Student: Which surface of the target, a DUF1508 domain-containing protein, does this nanobody cover?

Target sequence: MGKFAIKPTNDGKYMFNLIANNNQVICTSQTYTSVANCKVGAESVRKNCAVDVEDQTVEGYEVLKNPKYEMYTDAGGKYRFRLKASNGEIVAASQAYADKASCLKGIRSIGSHAPDAEIVVIEPEE

Starting binder: QVQLVESGGGLVQAEGSLRLSCLVSGDTFSDALMGWYRQAPGKQREFVARITSNGYTLYADSVRGRFTISKDNSKKTLYLQMGSLQPEDTAVYYCRLLDSGIYWGQGTQVTVSS

Folding the sequences together gives this model.
């Protein structure tokens, strides 16, 4: 059972991580101005966690409509994904992965954890 | 090395039922994220239903209450029970498996006549 861990950021905003059972961070949200908006973002990940993957690493890839995952290579040549809601908002983004297989397993992990993940608010330690 | 074979499609009258099956060869079934997608002529492939490794299910709004996704780990088979079929459900239905790669079946045609 995973969790959406909401925490404050240093600029007075909020963000969440989706955390797997083994405490690994699966994906990270944008920042939100309130805990309530952050919870809406977490619910958007839950709602959209099963959408299709647009593999932008393939030449001539088929452009999909939102909502979708976009898998791409970053400037350093590493693989990443982001999850876009129907309005195009990025509701989750991944760490950098060394290979495509690991990146796809990250997407699989969102699908396995998000549907029943508890939303928790975590207070930062000093 | 992962192969997905759909079956159970066909022609059915409106309000009828079909059960689709997707047999998976290979040893990744139980941990994989699996689902059904469909593509009508001239339209983009769309999500229908998904099941997680722990059995949690999600459905597209257009099929909720009419379709049921399930799986049998011992038979390495994913199912889609389709009820109350309408002409708008006419499409090629694809099984998808996501693990370390994205794998699609060849598709099975479902045609719902009025």
């Amino acid at each position: 059972m995973g969790k959406f861990a909401i925490k404050p950021t240093n600029d007075g905003k909020y963000m969440f991580n989706l955390i797997a059972n083994n405490n690994q961070v699966i994906c990270t949200s944008q920042t939100y101005t309130s805990v309530a908006n952050c919870k809406v973002g977490a619910e958007s990940v839950r709602k959209n966690c099963a959408v299709d993957v647009e593999d932008q690493t393939v030449e001539g890839y088929e452009v999909l409509k939102n909502p979708k995952y976009e898998m791409y290579t970053d400037a350093g040549g590493k693989y990443r994904f982001r999850l876009k809601a129907s309005n195009g908002e990025i509701v989750a983004a991944s760490q950098a992965y060394a290979d495509k297989a690991s990146c796809l397993k990250g997407i699989r992990s969102i699908g396995s954890h998000a549907p029943d993940a508890e939303i928790v608010v975590i207070e930062p330690e000093e | 090395q992962v192969q997905l074979v759909e079956s159970g499609g066909g022609l059915v009258q409106a309000e009828g039922s079909l059960r689709l099956s997707c047999l998976v060869s290979g040893d990744t079934f139980s941990d994989a994220l699996m689902g059904w997608y469909r593509q009508a002529p001239g339209k983009q492939r769309e999500f229908v239903a998904r099941i997680t490794s722990n059995g949690y299910t999600l459905y597209a709004d257009s099929v909720r209450g009419r379709f049921t996704i399930s799986k049998d780990n011992s038979k390495k088979t994913l199912y889609l029970q389709m009820g109350s079929l309408q002409p708008e459900d006419t499409a090629v239905y694809y099984c998808r498996l996501l693990d370390s790669g994205i794998y699609w079946g060849q598709g099975t045609q479902v045609t719902v006549s009025s």

Tutor: It covers a helix and nearby loops. Numbering each chain sequentially, binder Leu33, Leu98 and Ile102 lie along target helix residues Leu104, Arg108 and Gly111. CDR2 reaches target Pro115, while the framework meets target Ala50, Asp52, Leu64 and Lys65. All structures and binding outcomes here are predictions, with no measurements behind them.

Student: The first trial is Asp31→Leu + Leu33→Arg. Binder Asp31 grazes target Arg108, and Leu33 rests against target Arg108 and Gly111. Is predicted binding up, down or flat?

Tutor: Down sharply, so the start remains the running best. No reliable pose emerges, but an arginine beside target Arg108 plausibly brings charge repulsion.

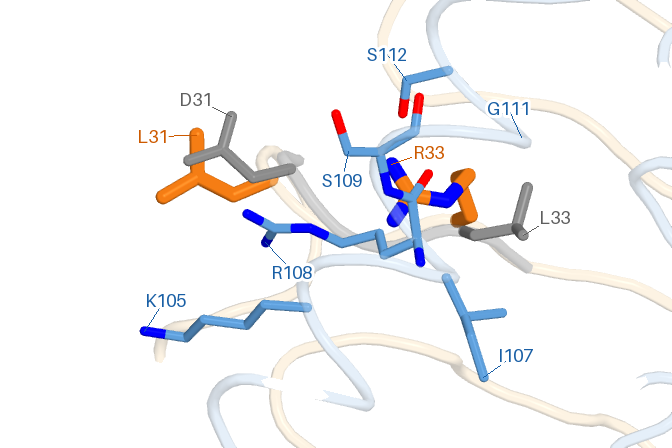
Leu33→Arg + Asp31→Leu overlaid on the earlier pose near target Arg108 and Gly111, with old side chains gray, new ones orange and target residues blue. Here and below, any dashes link polar atoms that lie close in one sampled model; the description keeps to bonds found in a majority of the models.

Student: In Asp31→Glu + Arg96→Asn, the aspartate skims target Arg108 and the arginine skims target Ala50, Val51 and Asp52. Would you expect this to help engagement?

Tutor: Yes, it should help, and this becomes the running best. Glu31 still only skims target Arg108, and Asn96 has no lasting contact. Binder Leu98 gains target Ile107, Asp99 gains target Arg108, and Arg50 moves its hydrogen bond from the target's Gly111 backbone to its Ala50 backbone. The benefit may be indirect, and neither mutation can be singled out.

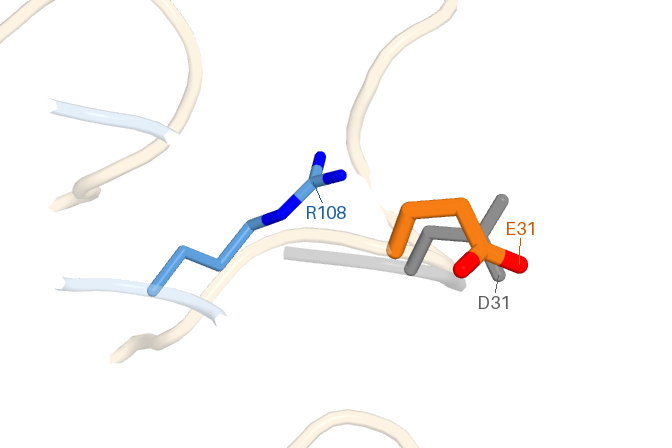
Asp31→Glu beside target Arg108.

Student: Leu33→Thr + Leu58→Tyr replaces one leucine on target Arg108 and Gly111 and another on target Ala50. Is this variant predicted to bind more tightly than the running best?

Tutor: No, far less tightly, and it is dropped. Its placement is uncertain; threonine may cover the helix poorly, or tyrosine may crowd the loop.

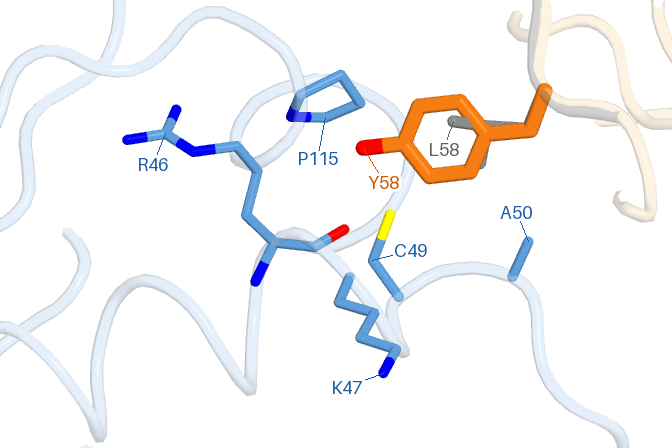
Leu58→Tyr overlaid on the earlier pose near target Ala50 and Pro115.

Student: Take Ala32→Leu + Leu33→Val + Tyr56→Phe. Ala32 brushes target Arg108, Leu33 sits on the helix, and Tyr56 leans on target Pro115. What's the predicted effect?

Tutor: Negative, strongly, so none is kept. With no dependable complex to inspect, shortening Leu33 is just one suspect among three.

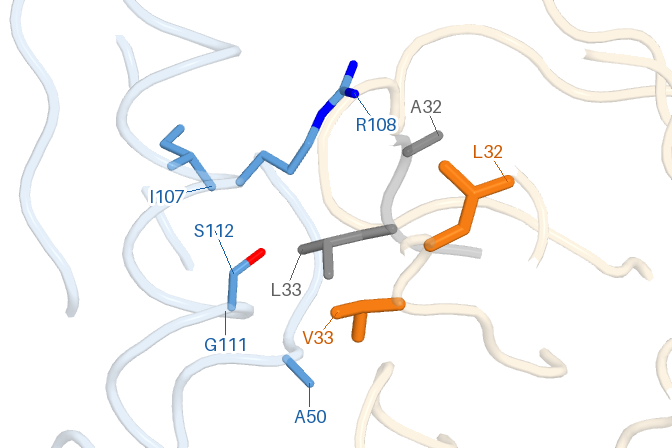
Leu33→Val + Ala32→Leu near target Arg108 and Gly111.

Student: Ala32→Pro + Asn54→Ser + Gly101→Leu alters light contacts: the first with target Arg108, the second with target Ser112 and Asp116, the third with target Leu104. Up, down or flat for modelled binding?

Tutor: Far down, with no clear docking, and the variant is discarded. Proline might distort CDR1, or leucine might crowd CDR3.

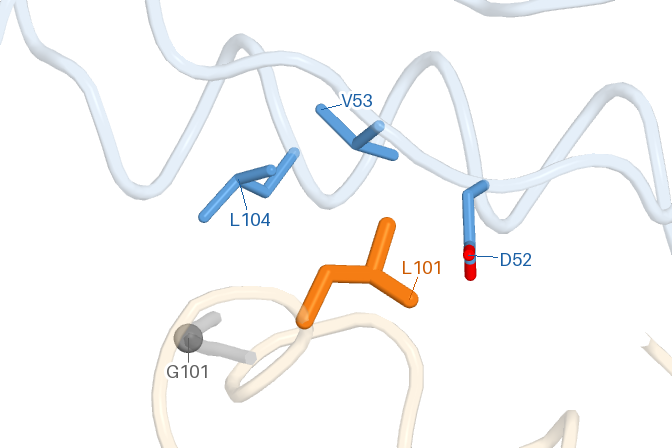
Gly101→Leu overlaid on the earlier pose near target Val53 and Leu104.

Student: Leu33→Val + Leu58→Ser + Leu98→Pro removes leucines from, respectively, the target's Arg108 and Gly111, its Ala50, and its Ile107 and Arg108. Should that help engagement?

Tutor: No, it should hinder it greatly, so the leucines stay. The binder finds no convincing position, probably because so much nonpolar packing goes at once.

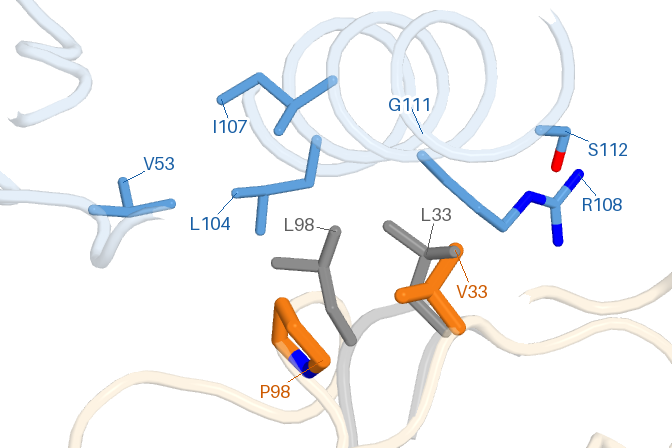
Leu98→Pro + Leu33→Val overlaid on the earlier pose near target Ile107 and Arg108.

Student: In Met34→Ile + Tyr56→Lys + Asn96→Arg, only the tyrosine has a steady partner, target Pro115. Is tighter binding predicted?

Tutor: Yes, much tighter, making this the running best. Lys56 forms a salt bridge with target Asp116, the restored Arg96 grazes target Val51, and Ile34 makes no stable contact. Binder Leu58 gains target Pro115 and Leu98 gains target Leu104. Binder Arg50 leaves target Ala50 to bond with the Gly111 backbone again, and Tyr37 loses target Asp52. The new charge pair is an appealing explanation, though this trial doesn't isolate it.

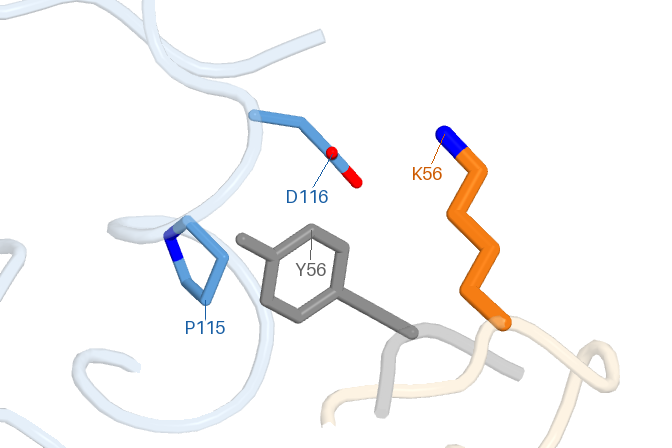
Tyr56→Lys with target Pro115 and Asp116.

Student: Gly101→Val adds a side chain where glycine just reaches target Leu104. What's the computed effect?

Tutor: Neutral, so glycine stays. Valine touches that leucine just as lightly, apparently adding little useful surface.

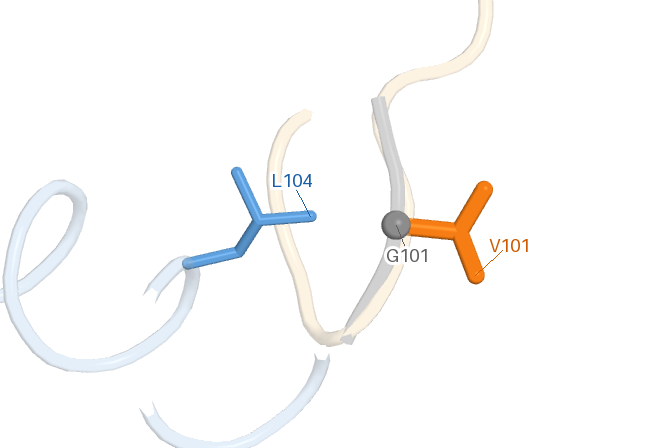
Gly101→Val beside target Leu104.

Student: Leu58→Tyr + Ile102→Phe enlarges the leucine on target Pro115 and the isoleucine on target Val53 and Leu104. Is predicted binding up, down or flat?

Tutor: Down a long way, and neither is retained. No trustworthy pose results, perhaps because one or both sites lack room for an aromatic ring.

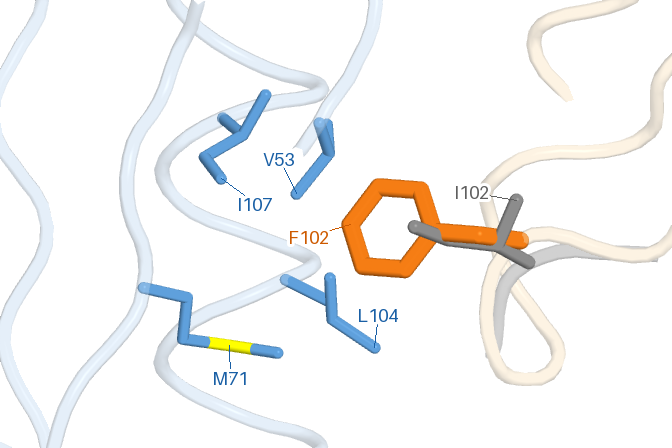
Ile102→Phe overlaid on the earlier pose near target Val53 and Leu104.

Student: Binder Arg50 hydrogen-bonds to the backbone of target Gly111. Would you expect Arg50→Gln to help?

Tutor: Yes, it should help, and it joins the running best. Glutamine keeps the same bond, so the contacts don't explain the gain. Possibly a smaller, neutral donor costs less to bury.

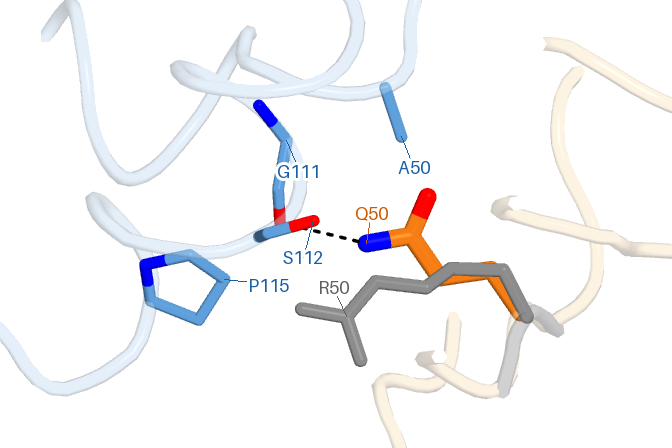
Arg50→Gln among target Ala50, Gly111 and Ser112.

Student: With Leu33→Val + Ser100→Asp, the leucine starts on target Arg108 and Gly111, the serine on target Ala101. Does the modelled variant bind more tightly?

Tutor: No, less tightly, and it is set aside. Val33 keeps target Arg108 but loses Gly111, while Asp100 only brushes target Ala101, Leu104 and Lys105. Valine seems too short to span the patch, though either mutation could contribute.

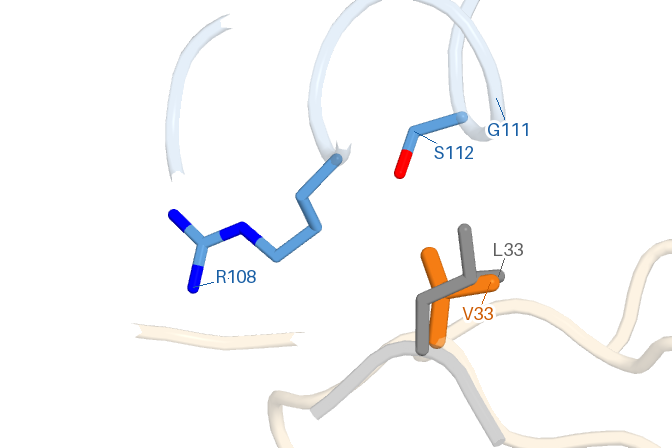
Leu33→Val with target Arg108, Gly111 and Ser112.

Student: Consider Leu58→Arg + Leu98→Asn + Ser100→Gly. Leu58 meets target Pro115, Leu98 covers target Leu104, Ile107 and Arg108, and Ser100 meets target Ala101. What's the predicted effect?

Tutor: Negative, heavily, leaving the running best unchanged. The complex is unresolved, and making two nonpolar contacts polar is a likely cause.

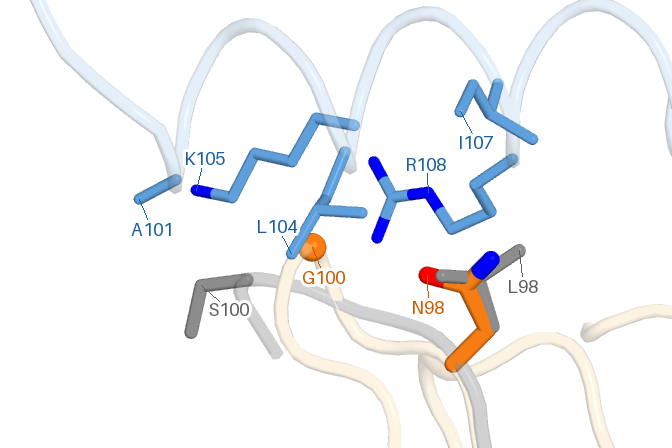
Leu98→Asn + Ser100→Gly overlaid on the earlier pose near target Ala101, Leu104 and Ile107.

Student: Leu98→Pro + Asp99→Pro replaces that same helix-covering leucine and an aspartate now salt-bridged to target Arg108. Up, down or flat for expected binding?

Tutor: Steeply down, so both are rejected. There is no settled pose, but consecutive prolines remove the charge and probably reshape CDR3.

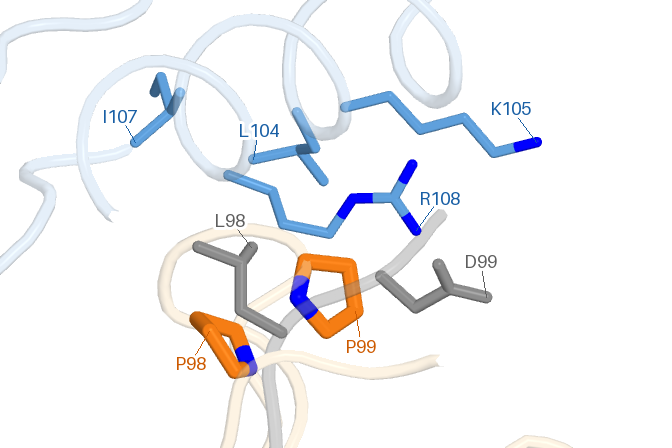
Asp99→Pro + Leu98→Pro overlaid on the earlier pose near target Leu104 and Arg108.

Student: Lys56→Phe + Leu98→Ile + Asp99→Gly changes that leucine and the salt-bridge partners of target Asp116 and Arg108. Would you expect better engagement?

Tutor: No, it should suffer badly, and the running best stands. Phe56 lies against target Ser112 and Asp116, Gly99 offers target Arg108 a backbone hydrogen bond, and Ile98 loses target Ile107. Binder Leu33 and Gln50 also lose their holds on target Gly111, and Gln44 its packing on target Leu64. Losing both bridges plausibly compounds a looser fit.

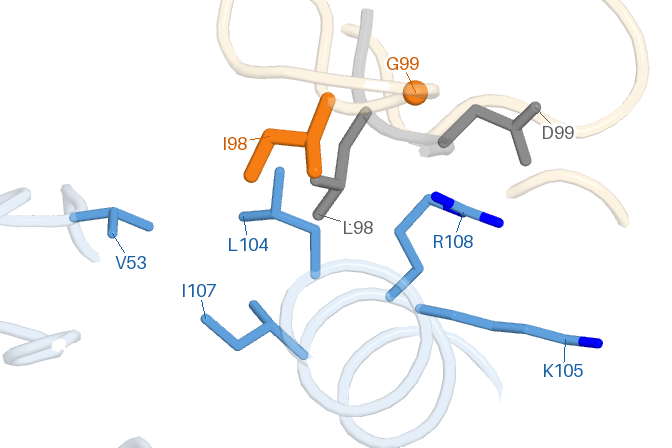
Leu98→Ile + Asp99→Gly near target Leu104, Ile107 and Arg108.

Student: In Thr52→Asp + Ser100→Val + Ile102→Pro, the threonine contacts target Ser112, the serine target Ala101, and the isoleucine target Val53 and Leu104. Is the variant computed to bind more tightly?

Tutor: No, much less tightly, and it goes no further. Without a credible pose the cause is unclear, though proline could disrupt the nonpolar contact at binder position 102.

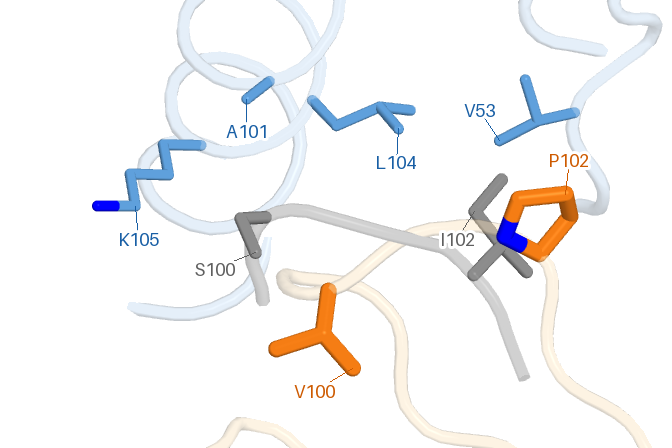
Ser100→Val + Ile102→Pro overlaid on the earlier pose near target Val53, Ala101 and Leu104.

Student: Leu98→Glu changes only the leucine on target Leu104, Ile107 and Arg108. A verdict on its predicted effect?

Tutor: Negative, severely, so leucine stays. No reliable arrangement appears. Although glutamate could in principle pair with target Arg108, this spot seems to need nonpolar packing.

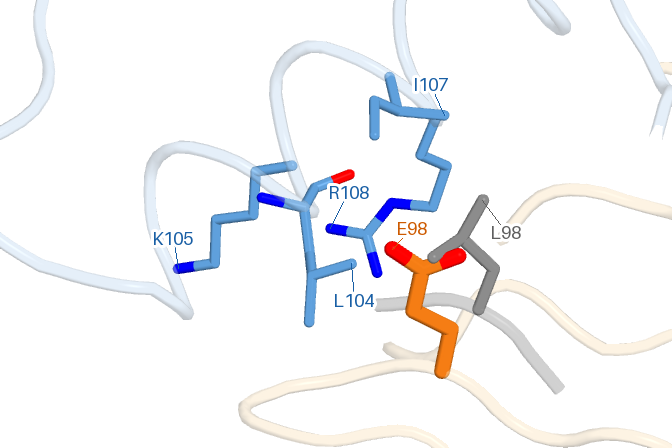
Leu98→Glu overlaid on the earlier pose near target Leu104, Ile107 and Arg108.

Student: Glu31→Gln neutralizes a residue that grazes target Arg108. Is modelled binding up, down or flat?

Tutor: Flat, and glutamate is retained. Glutamine makes the same glancing contact, suggesting that charge matters little here.

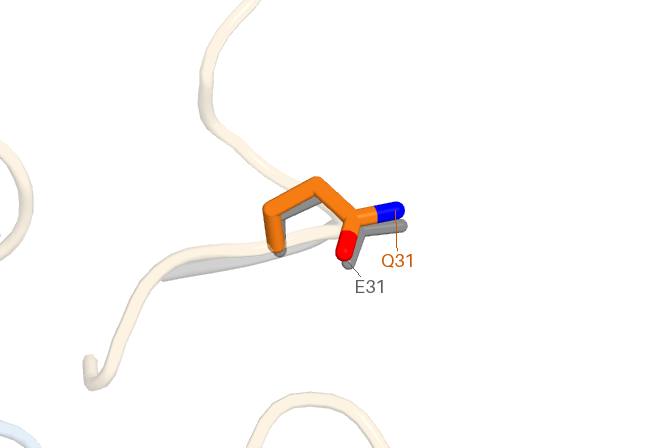
Glu31→Gln on the binder.

Student: For Leu58→Ile + Gly101→Asp, the leucine rests on target Pro115 and the glycine skims target Leu104. Would you expect these to help?

Tutor: No, they should hinder engagement, and neither is kept. Both contacts persist, but binder Gln50 loses its bond to target Gly111, and Thr52 leaves target Ser112. Altered branching may nudge CDR2, or aspartate may be unwelcome near a leucine.

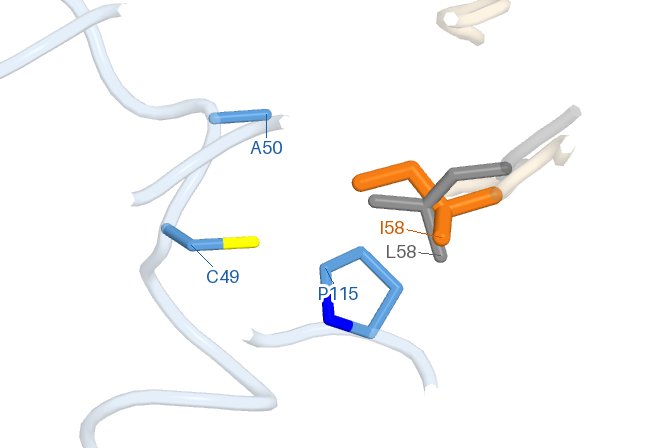
Leu58→Ile near target Ala50 and Pro115.

Student: Which design comes out best overall?

Tutor: The one carrying Asp31→Glu + Met34→Ile + Arg50→Gln + Tyr56→Lys, with binder position 96 back to arginine. It is predicted to bind far better than the start, with a confidently modelled interface.

Its sequence: QVQLVESGGGLVQAEGSLRLSCLVSGDTFSEALIGWYRQAPGKQREFVAQITSNGKTLYADSVRGRFTISKDNSKKTLYLQMGSLQPEDTAVYYCRLLDSGIYWGQGTQVTVSS

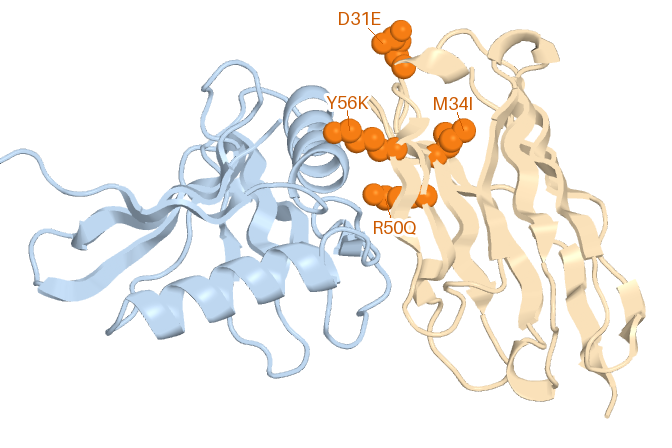
The whole final complex, with the target pale blue, the binder pale orange and side chains that differ from the start as orange spheres.

Student: So what does this target want from a binder?

Tutor: The predictions favor aliphatic side chains along the helix: Leu98 on target Leu104, Ile107 and Arg108, Leu33 on target Arg108 and Gly111, and Ile102 between target Leu104 and Val53. Binder Leu58 similarly covers target Pro115. Of these, only Leu98 is tested alone.

Around that core, they favor complementary charges, with Lys56 facing target Asp116 and Asp99 facing target Arg108, and a neutral donor, Gln50, for the target's Gly111 backbone. The framework contacts are never mutated: Tyr37 and Phe47 meet target Ala50, Gln44 meets target Leu64 and Lys65, and Arg45 bridges to target Asp52.

They disfavor glutamate at binder position 98, along with combinations that replace the interface leucines, remove the salt bridges, put aromatic rings at 58 or 102, or put proline into CDR1 or CDR3.